# An antibody Fv against a Bacteroidota L7/L12 domain protein

The surface this antibody covers is largely helical, with exposed lysines and glutamates among hydrophobic side chains and short loops at its edges. It belongs to a ribosomal protein L7/L12 C-terminal domain-containing protein from Bacteroidota, and the sequence may represent just one domain. Every structure and binding outcome here is a computed prediction, and none comes from an assay.

Target: MVKIIFESWDVGMRKIPFMKLLNEKAGVSLQEAKNLKDRLVDNNEIIEVEIDDEILAKEILEEAQKLKVNGRLESQ

Starting Fv: VH: EVQLVESGGGLVQPGGSLRLSCAASGYTFTNYYIHWVRQAPGKGLEWIGGIYPGDGETIFSPKFKGRFTISADTSKNTAYLQMNSLRAEDTAVYYCARAYGTFVFQYWGQGTLVTVSS VL: DIQMTQSPSSLSASVGDRVTITCRASSSDESISVHWYQQKPGKAPKLLIYSDSYLQSGVPSRFSGSRSGTDFTLTISSLQPEDFATYYCQQSDISTQGITFGQGTKVEIK

The predicted pose of the binder on its target:
């Protein structure tokens, strides 16, 4: 298990593609993906998702960064 | 290991009703959507709808909303497809599938055959 | 109201051939994703590719998916005897929660 930590977002952040990334590639439910996105964007909360595969986690983080979402992999 | 087992198929008369079951095991039932997909003999796949057992929320193909309903019993780890006012064109193998996220049908059952015939 | 057009409906190919199957969505909206399934006679479908291009665990690397505008493509780089099957695309739309399958492509060995 690898944690992805999403810490903030930049101007131009794309909300729908980020929800889709969480739902389809990170495998969280649509309801939870919406909840995570709203917490990050509306409440400026740090959010996290757990991914079984480290390679997939890196790909998800890279895609999120292209959507103007800032984050990191949790150091173990 | 994740397993889905459909049951309840059989022969039914036009205008009749039938309830299919999808018994799930090997994972936390309330954490994943379960969908129903059917396939008429010699035809393609057709999505019916799905349920998130954790809160009971359903999503449906507009084609089936009203005639078919989907429910889940979390005490039995089982999802149900209730089919009403059945017609000959409802003859198909009915599959249940567990989703990754919401829309990606990652695990499938073996299917159960429903035949609607006089 | 998303429509998926899958082509071809069938094809014949030899072992080792490169095979390409295409699904066309009615729009190129960012909310749309395509997933690919393989089905052998008498069996349930099996997930191959999800979210346009992600390879499902345990699926051979000769399978790949791509997207260009409204065109979504499944490619088998070198057809193997076990790849004789019918292939389905499935569109999903996260905004409408709509799901639609293509009509299928039957791949036959020459």
């Amino acid at each position: 298990m690898v944690k992805i930590i999403f810490e903030s977002w930049d101007v131009g952040m794309r909300k729908i593609p980020f929800m889709k990334l969480l739902n389809e590639k990170a495998g969280v439910s649509l309801q939870e993906a919406k909840n995570l996105k709203d917490r990050l964007v509306d409440n400026n909360e740090i959010i996290e998702v757990e991914i079984d595969d480290e390679i997939l986690a890196k790909e998800i983080l890279e895609e999120a960064q292209k959507l103007k979402v800032n984050g990191r992999l949790e150091s173990q | 290991e994740v397993q889905l087992v459909e049951s309840g198929g059989g022969l039914v008369q036009p205008g009749g009703s039938l309830r299919l079951s999808c018994a799930a095991s090997g994972y936390t039932f309330t954490n994943y959507y379960i969908h129903w997909v059917r396939q008429a003999p010699g035809k393609g796949l057709e999505w019916i709808g799905g349920i998130y057992p954790g809160d009971g929320e359903t999503i449906f193909s507009p084609k089936f909303k009203g005639r078919f309903t989907i429910s889940a019993d979390t005490s039995k780890n089982t999802a149900y497809l209730q089919m009403n006012s059945l017609r000959a064109e409802d003859t198909a193998v009915y599959y249940c599938a567990r989703a990754y996220g919401t829309f990606v049908f990652q695990y499938w059952g073996q299917g159960t055959l429903v035949t609607v015939s006089s | 109201d998303i429509q998926m057009t899958q082509s071809p409906s069938s094809l014949s190919a030899s072992v080792g051939d490169r095979v390409t199957i295409t699904c066309r969505a009615s729009s190129s909206d960012e909310s749309i994703s395509v997933h690919w399934y393989q089905q052998k006679p008498g069996k349930a479908p099996k997930l191959l590719i999800y979210s346009d291009s992600y390879l499902q665990s345990g699926v051979p690397s000769r399978f790949s998916g791509s997207r260009s505008g409204t065109d979504f493509t499944l490619t088998i780089s070198s057809l193997q005897p076990e790849d004789f099957a019918t292939y389905y695309c499935q569109q999903s739309d996260i905004s409408t929660q709509g799901i639609t399958f293509g009509q299928g492509t039957k791949v036959e060995i020459k």

Numbering runs sequentially along each chain, without an antibody numbering scheme. At the start, CDR-H3 lies along target residues 23 to 30, CDR-L1 meets target R14, K20 and E24, CDR-L2 reaches target K25 and E63, and CDR-L3 covers target L30. Each variant is built on and compared with the reference, the best design so far.

## CDR-L1 and the CDR3 loops

Flagging light-chain S31L: predicted binding is probably indistinguishable from the reference. Serine only grazes target I16 and K20, whereas leucine makes a hydrophobic contact with I16. That gain may be offset by the loss of contacts with target P17 and A26 and of a backbone hydrogen bond to K20. The change is not kept.

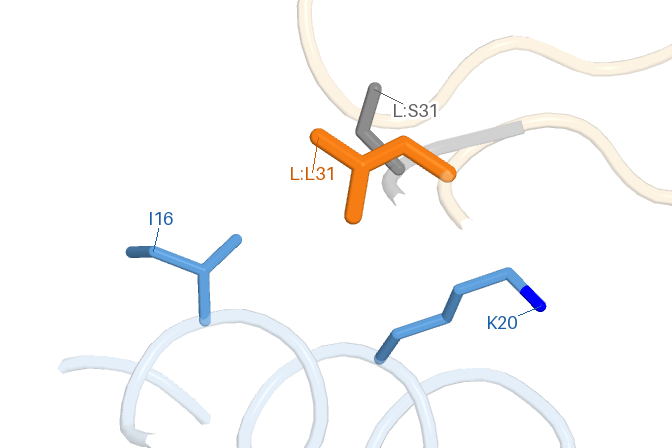
Light-chain S31L near target I16 and K20, with the old side chain gray, the new one orange and target residues blue. In every panel, a dashed line is a polar contact in that particular model; a bond that most other predictions lack is treated as absent in the text.

The variant with heavy-chain Y100I and light-chain I94F is predicted to bind more strongly, and becomes the reference. Isoleucine gives up the tyrosine's hydrogen bonds to the backbone of target K25 and A26, while phenylalanine covers the same target M19, K20, N23 and L30 as its predecessor. Heavy-chain D55 loses its bond to target Q31, but heavy-chain G101 and T102 gain backbone hydrogen bonds to target N23, and heavy-chain V104 meets target E24. Together the changes seem to seat CDR-H3 better.

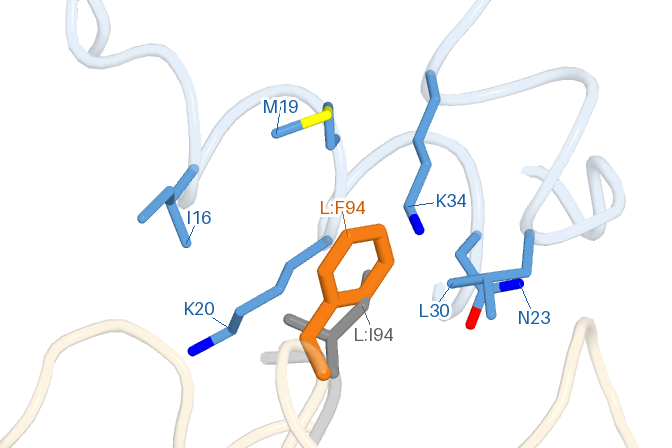
Light-chain I94F among target M19, K20, N23 and L30.

With light-chain S31D in place, predicted binding falls. Like serine, aspartate only brushes target I16 and K20, forming no salt bridge with the lysine. An unpaired charge beside hydrophobic I16 may be the cost, and serine stays.

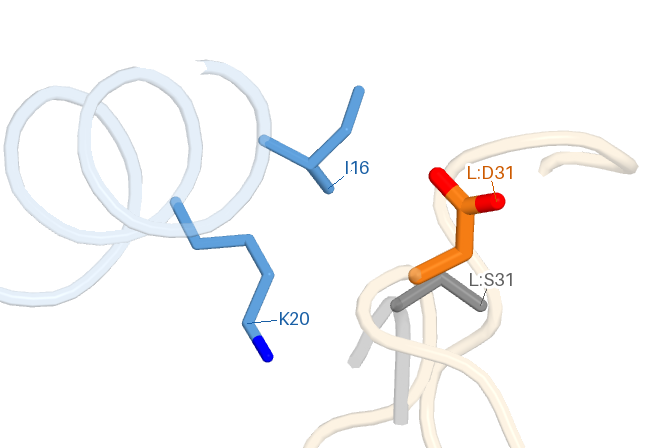
Light-chain S31D beside target I16 and K20.

Here is the computed call for heavy-chain G101T with F103L: binding is sharply down. No reliable bound arrangement emerges, and the pair is dropped. In the reference, the glycine bonds backbone to backbone with target N23, and the phenylalanine lightly touches N23 and E24. A branched threonine may not fit so close an approach, though F103L could also contribute.

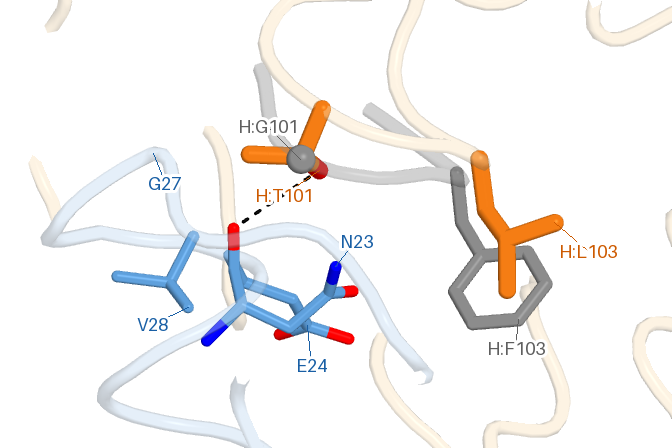
Heavy-chain G101T and F103L with target N23, E24, G27 and V28.

According to the prediction, light-chain I32E makes the binder no better or worse at holding the target. Both residues hydrogen-bond to target K20 through their own backbone, which probably explains the tolerance. Light-chain F94 gains a contact with target K34, but the reference stands.

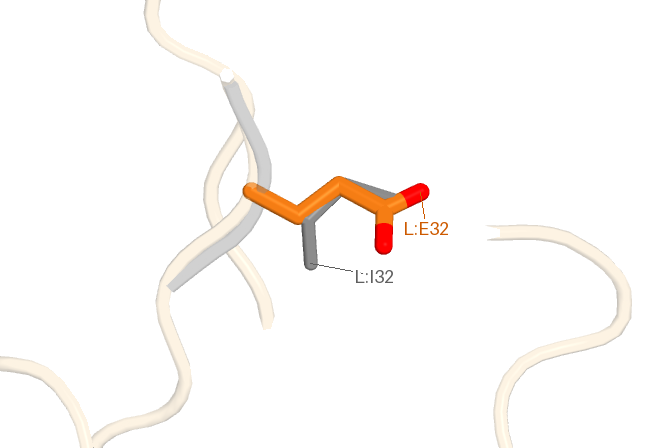
Light-chain I32E, with no target residue close enough to draw.

Flagging light-chain I32V with H35L: the modelled complex is probably looser than the reference. Valine keeps the backbone bond to target K20, and heavy-chain I100 settles against target G27, but leucine loses the histidine's light touch on target E24. Removing a polar neighbour of that glutamate is a plausible cause, though untested alone. Neither change is kept.

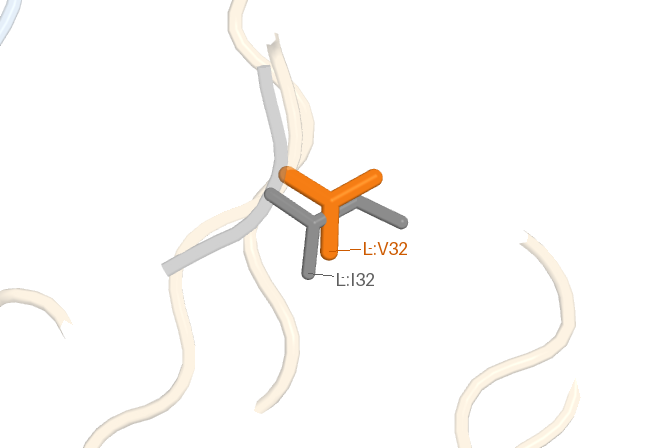
Light-chain I32V, with no target residue within drawing range.

## The base of CDR-H3 and the light-chain face

The heavy-chain Q106D variant is expected to bind the target more strongly, and is the new reference. Neither glutamine nor aspartate makes a lasting contact with the target, so the contacts do not explain the gain.

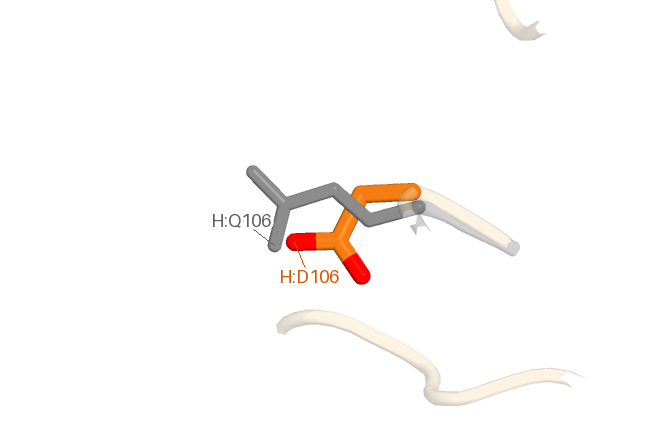
Heavy-chain Q106D, with no target residue near enough to show.

With light-chain Y50T in place, computed binding falls. This framework tyrosine both lies against target K25 and hydrogen-bonds to it, as suits a lysine's hydrocarbon stem and polar tip. Threonine does neither, presumably because it is too short, so tyrosine stays.

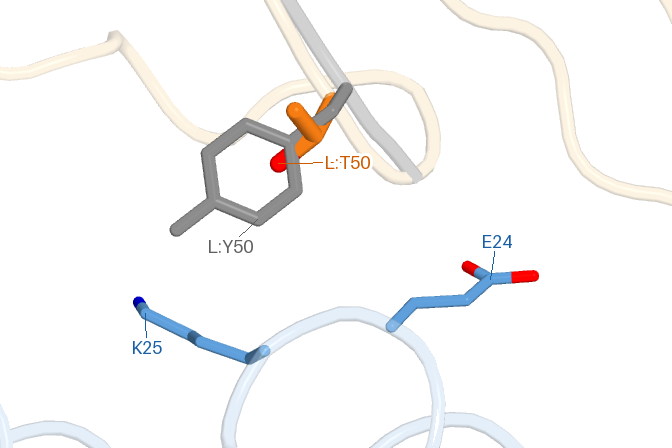
Light-chain Y50T near target E24 and K25.

Here is the predicted call for light-chain S31L with Q97M: binding is up. Leucine again rests on target I16, and methionine offers target L30 a more hydrophobic partner than glutamine. Light-chain Y50 and S51 close on target E24, and light-chain Y54 gains target L21 while losing its hydrogen bond to E63. Heavy-chain F103 loses target L30, and light-chain F94 loses target M19. S31L alone was neutral, but on an earlier reference, so the credit stays with the pair. Both are carried forward.

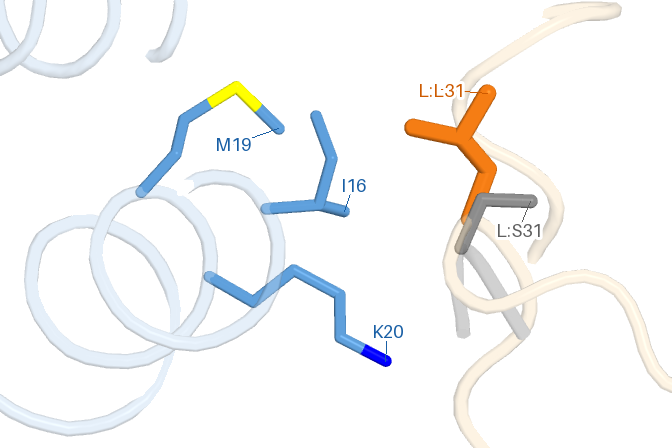
Light-chain S31L with target I16, M19 and K20.

## Around target N23 and E24

According to the prediction, heavy-chain T102D makes the binder much worse at holding the target. Threonine hydrogen-bonds to target N23 through both backbone and side chain, while the aspartate variant has no dependable placement. A carboxylate cannot donate a hydrogen bond and is costly to bury, which may be why. Threonine stays.

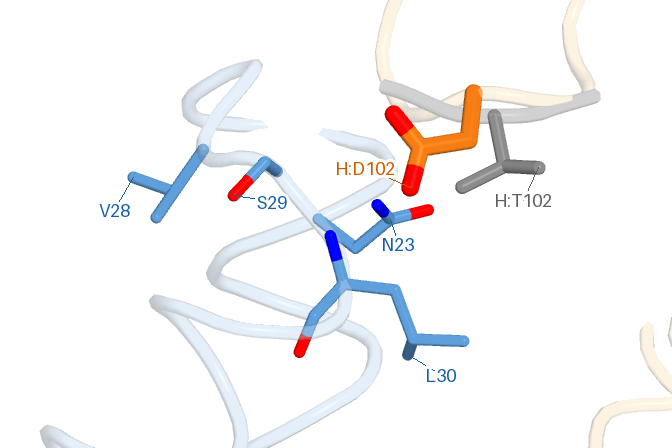
Heavy-chain T102D, laid onto the earlier design's pose, with target N23, V28, S29 and L30.

Flagging heavy-chain I100Y with light-chain F94I: predicted binding is probably far looser than the reference. These restore the starting residues. Tyrosine regains its bond to the backbone of target K25, but isoleucine lacks the phenylalanine's contacts with target N23 and E24. The backbone bonds from heavy-chain G101 and T102 to target N23 also vanish, as does the contact of heavy-chain V104 with target E24. That seating of CDR-H3 seems to outweigh the tyrosine's contacts and a few peripheral gains, and the reversal is dropped.

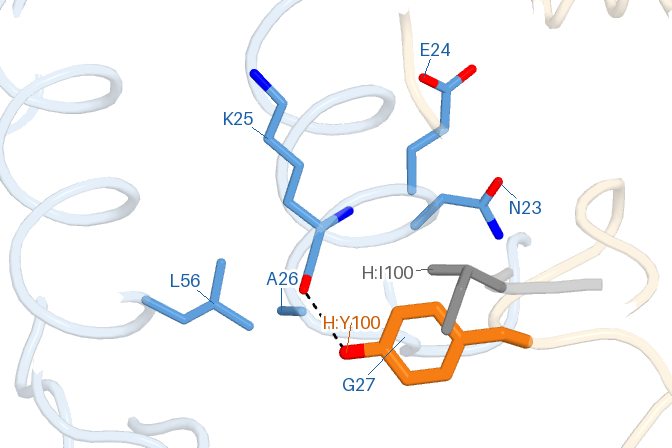
Heavy-chain I100Y along target N23 to G27, with L56.

The variant carrying heavy-chain T102N and light-chain H35R is modelled as binding far less strongly, and is set aside. Asparagine preserves the hydrogen bonds to target N23, and arginine turns a glancing contact with target E24 into a salt bridge. Light-chain S51 trades packing against E24 for a backbone bond. These contacts do not account for the drop, though crowding by the larger side chains is possible.

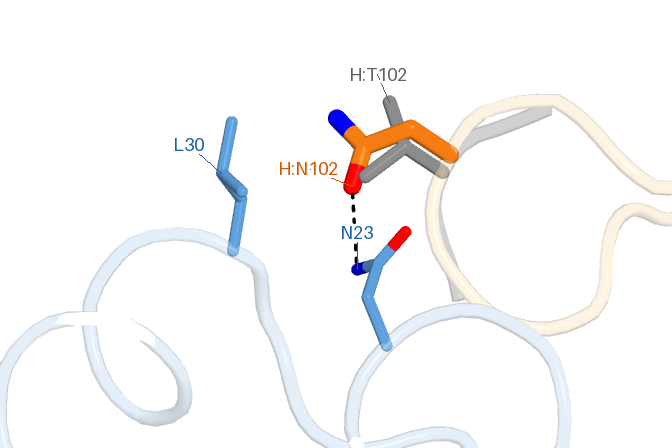
Heavy-chain T102N near target N23 and L30.

With light-chain S33H and F94Y in place, predicted binding falls steeply. The complex cannot be placed with confidence, and neither change is kept. In the reference, serine hydrogen-bonds to target K20 and E24, and phenylalanine lies against those two, N23 and L30. Histidine may be too bulky for the serine's slot, or the tyrosine hydroxyl may lack a partner.

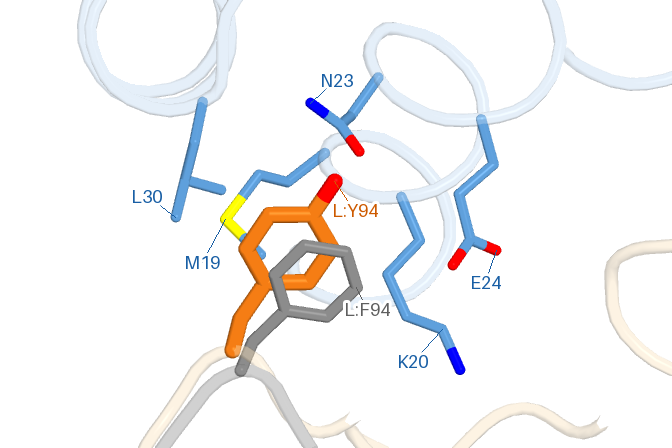
Light-chain F94Y, laid onto the earlier design's pose, with target M19, K20, N23, E24 and L30.

## CDR-L2 and its neighbours

Here is the computed call for light-chain Y54L with S92D: binding is far down. Tyrosine spans target L21, K25 and E63, whereas leucine reaches K25 and L56. Aspartate replaces a serine that skims target E24, putting two negative charges close together. Light-chain L31 gains contacts, but heavy-chain G101 loses its bond to target N23. Repulsion and the missing ring could both matter, and the reference stands.

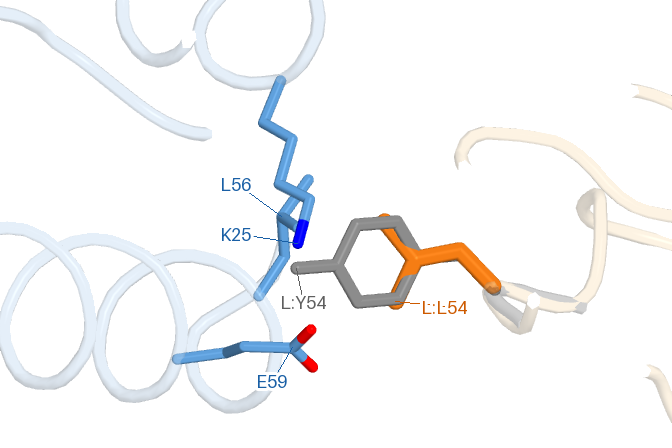
Light-chain Y54L, with the old binder laid onto the new pose, near target K25, L56 and E59.

According to the prediction, light-chain S51R with Y54T leaves the binder much worse at holding the target. No trustworthy docking results, and the pair is dropped. Serine sits snugly against target E24 and hydrogen-bonds to it, so arginine may lack room despite its complementary charge. Threonine probably cannot cover target L21, K25 and E63 as tyrosine does.

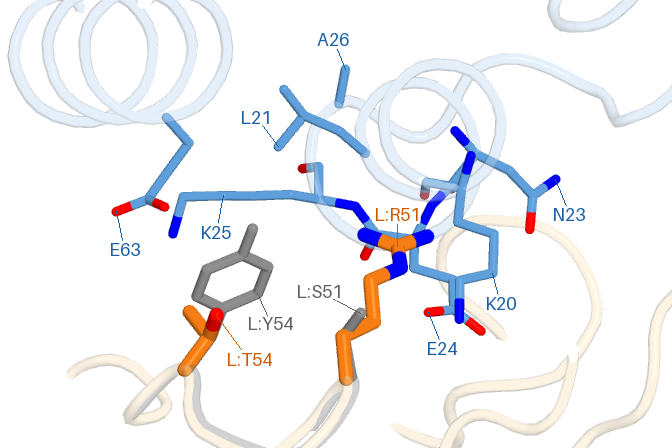
Light-chain S51R and Y54T, laid onto the earlier design's pose, with target L21, E24, K25 and E63.

Flagging light-chain Y50A with Y54H: the computed complex is probably far looser than the reference. Both tyrosines touch target K25, and neither replacement keeps a stable target contact. Heavy-chain G101 also loses its bond to target N23, and light-chain E30 leaves target I16, suggesting that the tyrosines help position the whole Fv. Both stay.

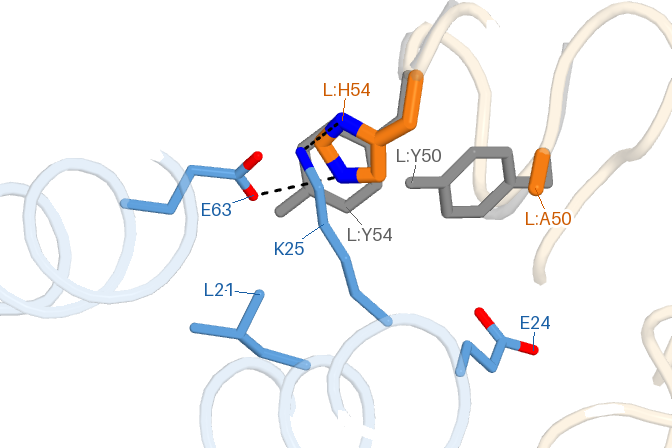
Light-chain Y54H and Y50A with target L21, E24, K25 and E63.

The variant with heavy-chain G101T and light-chain Y54W is predicted to bind far less strongly, and is not kept. Threonine leans on target N23 and E24 in place of the glycine's backbone bond. Tryptophan retains target K25 but trades L21 and E63 for L56 and E59. The binder shifts, and heavy-chain T102 loses its backbone bond to target N23. Added bulk at either position could displace it.

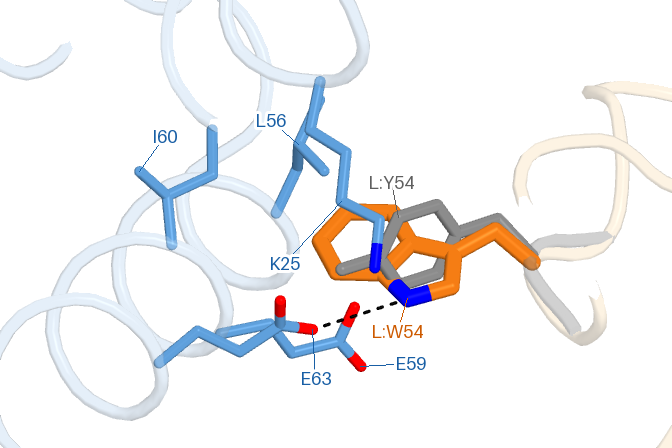
Light-chain Y54W, with the old binder laid onto the new pose, near target K25, L56, E59, I60 and E63.

## The whole interface

The best design carries heavy-chain Y100I and Q106D with light-chain S31L, I94F and Q97M. It is predicted to bind far better than the starting Fv, through a confidently modelled interface.

Final Fv: VH: EVQLVESGGGLVQPGGSLRLSCAASGYTFTNYYIHWVRQAPGKGLEWIGGIYPGDGETIFSPKFKGRFTISADTSKNTAYLQMNSLRAEDTAVYYCARAIGTFVFDYWGQGTLVTVSS VL: DIQMTQSPSSLSASVGDRVTITCRASSSDELISVHWYQQKPGKAPKLLIYSDSYLQSGVPSRFSGSRSGTDFTLTISSLQPEDFATYYCQQSDFSTMGITFGQGTKVEIK

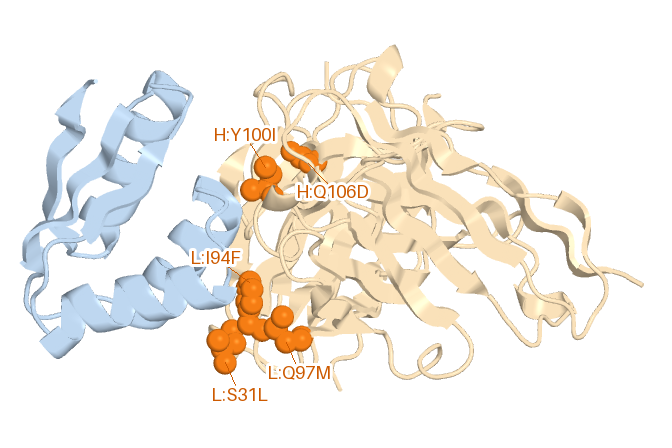
The final complex, with the target pale blue, the binder pale orange and side chains that differ from the start as orange spheres.

The predictions favor a close CDR-H3 approach to target N23, with glycine at heavy-chain 101, threonine at 102 and valine at 104 against target E24. Heavy-chain I100 and light-chain F94 support this arrangement as a pair. Around target K20 and E24, they favor keeping the small hydrogen-bonding serines at light-chain 33 and 51, and around target K25 the tyrosines at light-chain 50 and 54.

At the edges, light-chain L31 and M97 together supply hydrophobic partners for target I16 and L30, and light-chain E30 pairs with target R14. Light-chain 32 binds through its backbone and tolerates glutamate, while aspartate at heavy-chain 106 is favored without any direct contact.

The predictions argue against aspartate at light-chain 31 or heavy-chain 102, and against shortening light-chain Y50. On the evidence of paired changes only, they also discourage enlarging heavy-chain G101, replacing light-chain Y54, and crowding target E24 with either an acid or an arginine.